The starting design was a nanobody set against an arthropod mitochondrial-like thioredoxin, with its CDR3 stretched along the target's surface and CDR1, CDR2 and part of the framework resting against a helix.

Target sequence: SYTLKFIYSWCGPCKILEPRLETIIGSKNDKVHLAKVDIDANAELAMQYNVSEAVPHVIAYKNGQKESSFIGVQDQDQIESFVNKLIGS

Starting nanobody: QVQLQESGGGLVQAGGSLRLTCALSERTDSIAVLGWFRQPPGKEREFVASLRWRTGSTHYTDSVKGRFTISRDNAENTLYLQMNSLKTEDTAVYYCAALAYSRGGYYRLLNYWGQGTQVTVSS

Predicted starting complex, target first:
Amino acid sequence: SYTLKFIYSWCGPCKILEPRLETIIGSKNDKVHLAKVDIDANAELAMQYNVSEAVPHVIAYKNGQKESSFIGVQDQDQIESFVNKLIGS
Amino acid sequence: QVQLQESGGGLVQAGGSLRLTCALSERTDSIAVLGWFRQPPGKEREFVASLRWRTGSTHYTDSVKGRFTISRDNAENTLYLQMNSLKTEDTAVYYCAALAYSRGGYYRLLNYWGQGTQVTVSS
């Protein structure tokens, strides 16, 4: 199975990236699951445990194992390449 | 960067009230969430209340709901914790905290903490 974990907040770059991810994932015929993690909804835990994180952060998993990741905004060509590499094109 | 300094702690009788103040300064990072945490004697630091900077949305741990109120001033440089109906179990060092984001193509999550202020509730 293939999953992208999208760690995001209210930030401008996160709002730009989200629809691009949704478009690319939607084009893959349900081969890739998008799991969204709203870091703002979990802010109290992040503060409690001094969690350091960058947003937006996308982590790709294959059969539950981390394969690759990126931080920051990517264009649709970059995201498609990232996803195709994960699923083997 | 965000600098935080608490004040307003002290000794108060059970049933009483106390208002904690947190001064915000050196604000070069974008604040996302402000919060109050407390560390009771011999226990781990625990969440008390939070306030989302952009929306004003607040959250409270169950043990303080209806008794404590988090708020900020109009100038946005002071965070408050109004503590009413105080109980002996509220005795702790209270910390002001901020979750903030840096600029760039991505935002780095940054945690900032004050030095703490002691609140002691006597029976």

Numbering runs sequentially along each chain and follows no antibody scheme. All structures and binding effects described here were computed, and none was measured.

In CDR3, Tyr101 lay against target Trp10, while Tyr107 and Leu109 formed backbone hydrogen bonds with target Val55 and Glu53. Binder Val33, Phe37 and Leu99 surrounded target Met47 on the helix, and Arg52 of CDR2 formed a salt bridge with target Glu44.

The first mutant combined L109V and N111Y in CDR3, and the predicted effect was strongly positive. Val109 kept leucine's contacts with target Ile39 and Glu53 and added Ala54 and Val55. Asn111 had touched target Asn50 and hydrogen-bonded to the Val51 backbone. Tyr111 spread across target Ala46, Met47, Asn50 and Ser52, bonding to the Ser52 backbone instead. A compact valine beside a broad ring probably fitted this surface more closely, though their contributions could not be separated. This became the parent sequence.

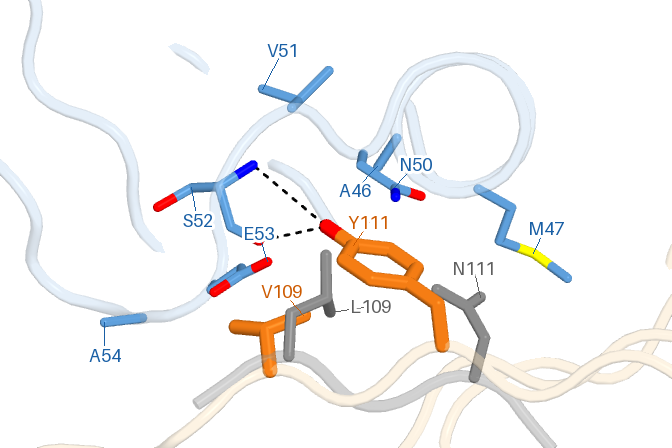
L109V and N111Y near target Met47, Asn50 and Glu53, with old side chains gray, new ones orange and target residues blue. In every panel, a dashed line is a polar contact in that particular model; the description keeps to bonds found in a majority of the models.

Pairing Y101R with Y111M in CDR3 had a large negative predicted effect. Tyr101 had contacted target Ser9, Trp10, Ile39 and Val55 and hydrogen-bonded to Asp40, while Tyr111 had covered target Met47. With both rings replaced by flexible chains, the model could not place the binder reliably.

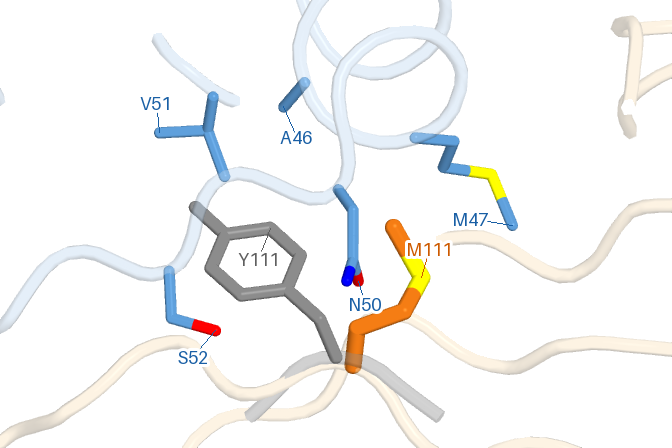
Y111M beside target Ala46, Met47 and Ser52.

For Y101N alone, the predicted effect was also sharply negative, and no dependable complex emerged. Asparagine can form hydrogen bonds, but it is probably too short and polar to replace a ring lying among target Trp10, Ile39 and Val55.

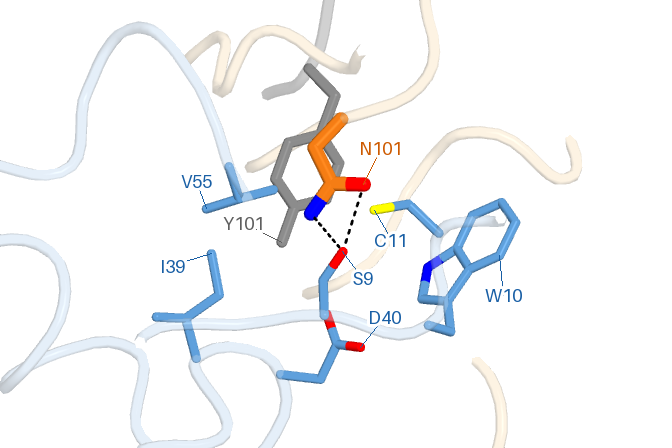
Y101N among target Trp10, Ile39, Asp40 and Val55.

The next mutant carried G35D in CDR1 and Y111M in CDR3, with a heavily negative predicted effect. Gly35 had only grazed target Met47, and the mutant's placement was too uncertain to read new contacts. A charge beside that nonpolar residue could be costly, as could losing the Tyr111 ring.

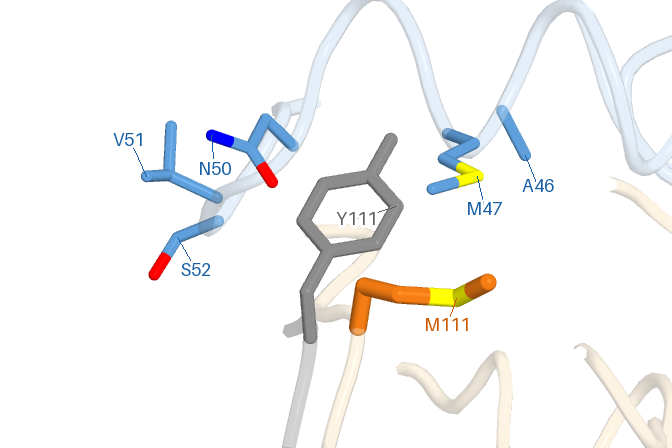
Y111M with target Met47, Asn50 and Val51.

A32L in CDR1 together with V109L in CDR3 gave a negative predicted effect. Residue 32 only brushed target Asp40 in either form. The restored leucine at 109 lost target Ala54 and Val55, and Tyr101 lost target Ile39 and Val55. The longer side chain may have unsettled CDR3, although A32L could have contributed.

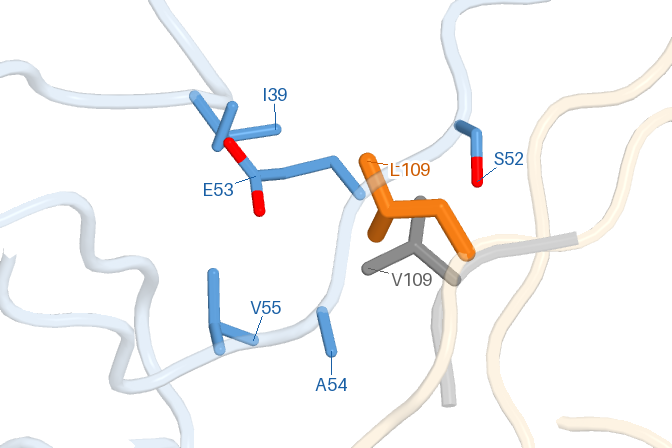
V109L near target Ile39, Glu53, Ala54 and Val55.

The predicted effect of R52Y, a single swap in CDR2, was strongly negative. Tyrosine preserved the hydrogen bond to the target's Asp40 backbone, lay against Asp40, Ala43 and Glu44, and hydrogen-bonded to Glu44. The salt bridge was gone, however, and Val109 lost target Ala54 and Val55. This acidic patch seemed to favor a positive charge over extra contact area.

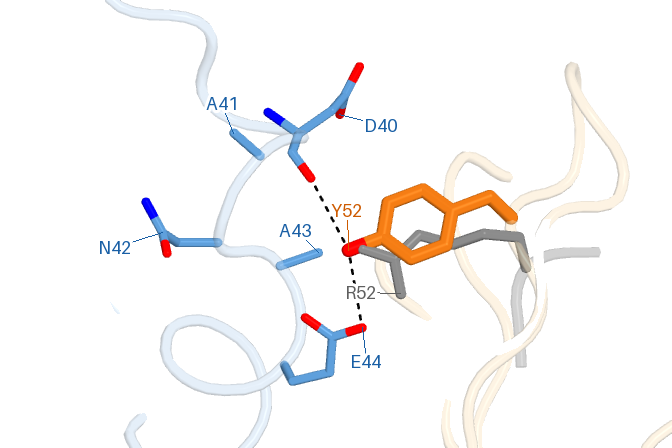
R52Y facing target Asp40, Ala43 and Glu44.

Two CDR3 swaps, Y101V and Y111W, together had a very negative predicted effect. No trustworthy binding geometry was found. Valine could not supply Tyr101's side-chain hydrogen bond to target Asp40, and tryptophan may have been too wide for the space beside target Met47.

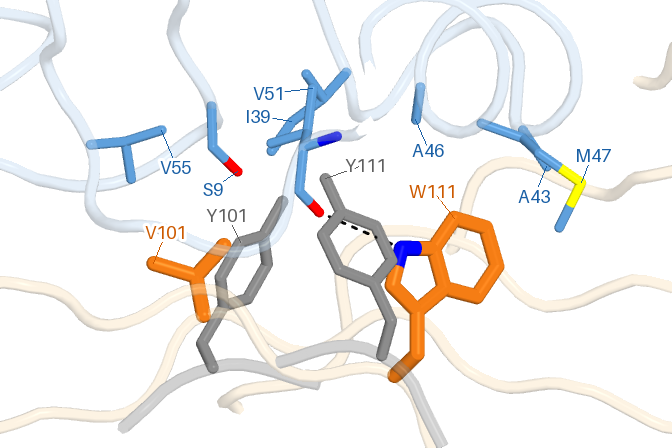
Y101V and Y111W near target Ile39, Met47 and Val55.

With A98W and Y106Q, both in CDR3, the predicted effect was markedly negative. Despite its bulk, Trp98 made only the faint contact with target Met47 that alanine had made. Gln106 retained target Ile71 but lost the tyrosine's contact with Ala54, and Tyr107 slipped off target Trp10. Poorer coverage of a nonpolar patch or crowding within the nanobody could explain the result.

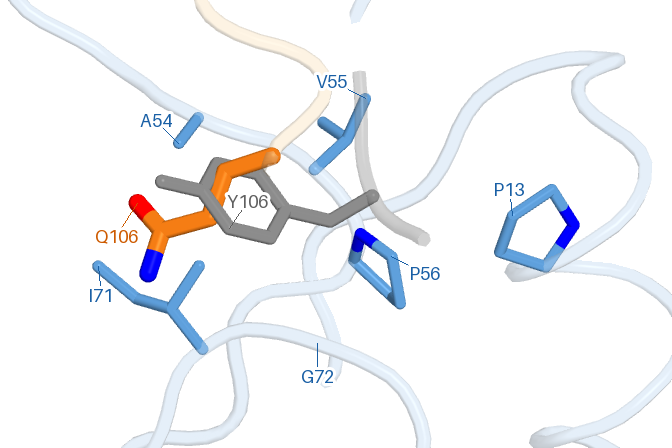
Y106Q beside target Ala54 and Ile71.

R52W in CDR2 and R108G in CDR3 produced a large negative predicted effect, leaving the binder's position unresolved. Tryptophan could not reproduce Arg52's salt bridge with target Glu44. Arg108 had only skimmed target Glu53 and Ala54, but glycine there may have loosened the loop, and the pair removed two positive charges facing an acidic surface.

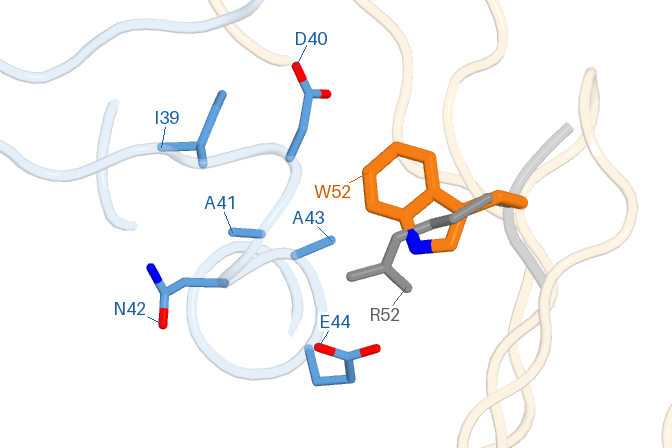
R52W near target Asp40 and Glu44, with the mutant overlaid on the parent's pose.

When V109L was combined with Y111P in CDR3, the predicted effect was deeply negative. Leu109 kept its backbone bond to target Glu53 but lost Ala54. Pro111 reached only target Asn50, giving up Ala46, Met47 and the bond to Ser52. New contacts from Leu99 and Tyr101 apparently did not compensate.

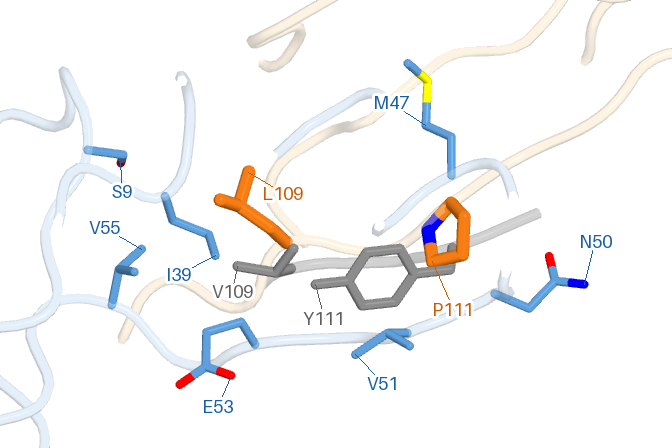
V109L and Y111P near target Ile39, Asn50 and Val55.

A strongly negative predicted effect followed from the CDR3 pair Y106I and Y111W. The parent's tyrosines had covered target Ala54 and Ile71 at one site and Ala46 and Met47 at the other. The mutant yielded no reliable arrangement, suggesting that nonpolar character alone was insufficient at one or both positions.

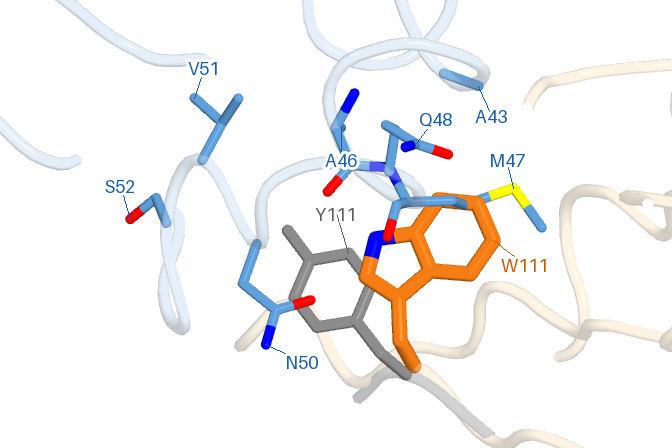
Y111W near target Ala46, Met47 and Ser52, with the mutant overlaid on the parent's pose.

T28I in CDR1 had a positive predicted effect. Neither threonine nor isoleucine made lasting contact with the target, although framework Phe37 gained target Glu44 and Trp113 gained target Met47. Local contacts did not explain the improvement, which may have been indirect. The swap was carried into the parent sequence.

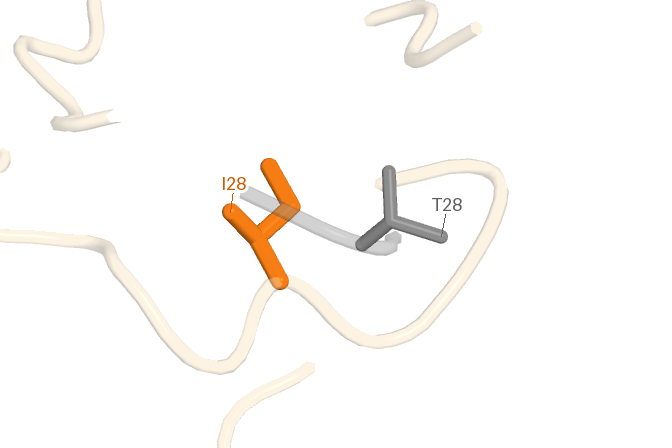
T28I, with the old binder overlaid on the new pose and no target residue close enough to show.

For V109L with Y111S in CDR3, the predicted effect was steeply negative. Leu109 again lacked target Ala54, and the small Ser111 scarcely reached target Ala46, Met47 and Asn50. Serine's hydroxyl did not restore the bond to target Ser52, presumably because it lacked tyrosine's reach.

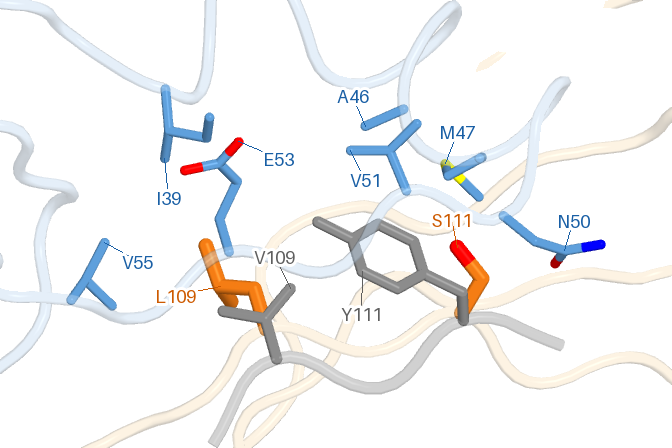
V109L and Y111S near target Ala46, Met47 and Glu53.

Introducing S102A and Y107W into CDR3 gave a positive predicted effect. Residue 102 had no persistent target contact before or after. Trp107, like the tyrosine, lay against target Trp10 and Cys11 and kept the backbone hydrogen bond to Val55. Its larger ring may have covered that patch better, but the unchanged contacts could not settle which swap helped. Both joined the parent sequence.

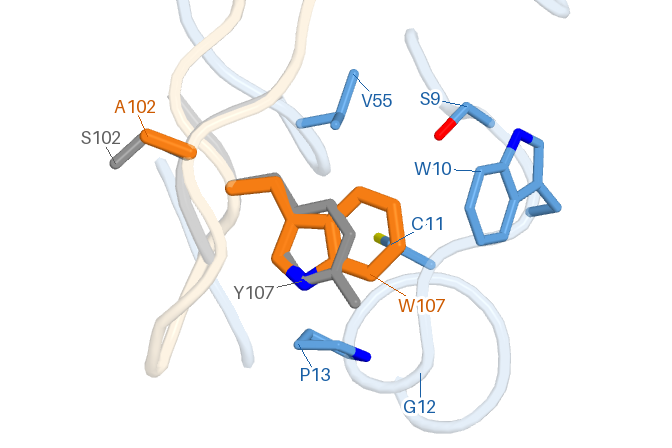
S102A and Y107W with target Trp10, Cys11 and Val55.

The CDR3 mutant bearing V109L and Y111M showed a large negative predicted effect. Leu109 retained only target Ile39 and the backbone bond to Glu53. Met111 touched target Met47 and Asn50 but lost Ala46 and Ser52. Framework Phe37 and Arg45 also let go of target Gln48, suggesting that the disturbance spread beyond the loop.

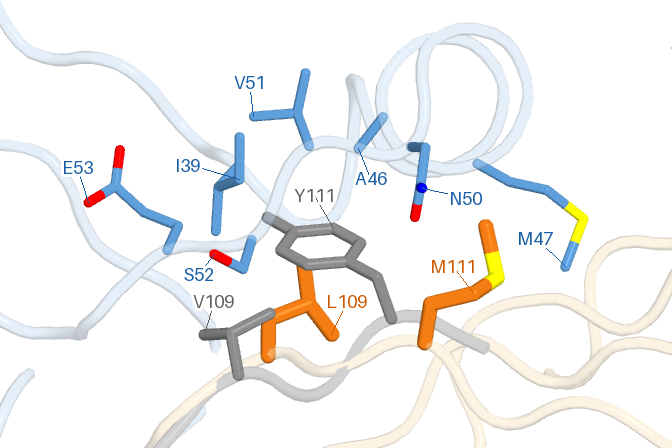
V109L and Y111M near target Ile39, Met47 and Glu53.

On its own, Y111L in CDR3 had a negative predicted effect. Leucine kept target Met47 and Asn50 but lost Ala46 and Ser52, including the hydrogen bond, and Val109 lost target Ala54 and Val55. This isolated swap suggested that Tyr111 both gripped the target and helped seat its neighbor.

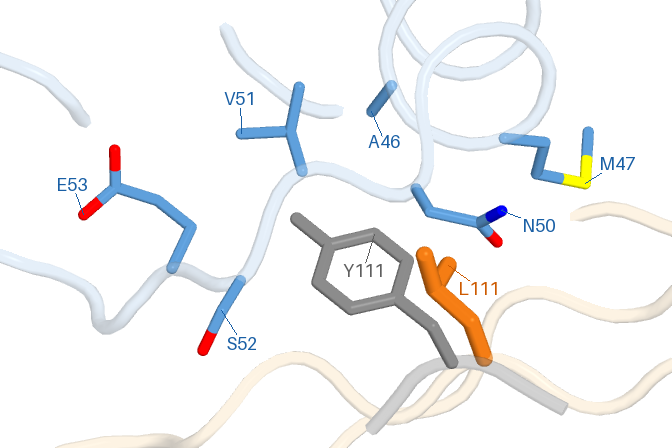
Y111L beside target Ala46, Met47, Asn50 and Ser52.

The best design overall carried T28I, S102A, Y107W, L109V and N111Y, and its predicted binding was far better than that of the start, with a confidently modelled interface.

Final nanobody: QVQLQESGGGLVQAGGSLRLTCALSERIDSIAVLGWFRQPPGKEREFVASLRWRTGSTHYTDSVKGRFTISRDNAENTLYLQMNSLKTEDTAVYYCAALAYARGGYWRVLYYWGQGTQVTVSS

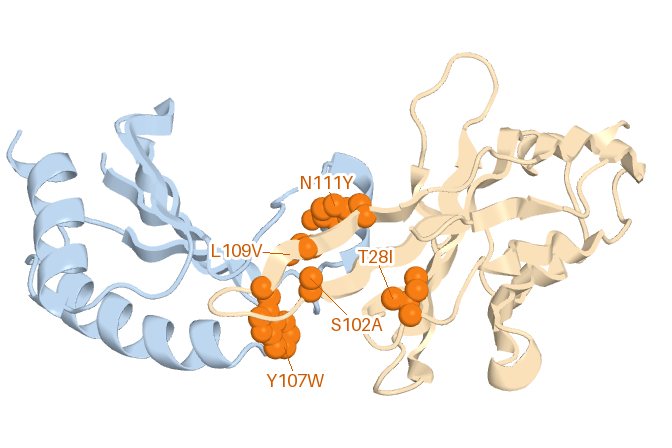
The final complex, with the target pale blue, the binder pale orange and side chains that differ from the start as orange spheres.

The predictions favored a binder with tyrosine at 101 against target Trp10, arginine at 52 paired with target Glu44, and tyrosine at 111 spanning target Ala46, Met47, Asn50 and Ser52. Single swaps supported each of these. Evidence from paired swaps pointed to a compact valine at 109 and aromatic rings at 106 and 107, with 107 and 109 holding backbone bonds to target Val55 and Glu53. Binder Val33, Phe37, Leu99 and Trp113 completed a nonpolar surround for target Met47, and isoleucine at 28 was favored without touching the target. The predictions argued against removing the charge at 52, shortening 101 or replacing the tyrosine at 111, and less directly against leucine at 109, a charge at 35 or bulk at 98.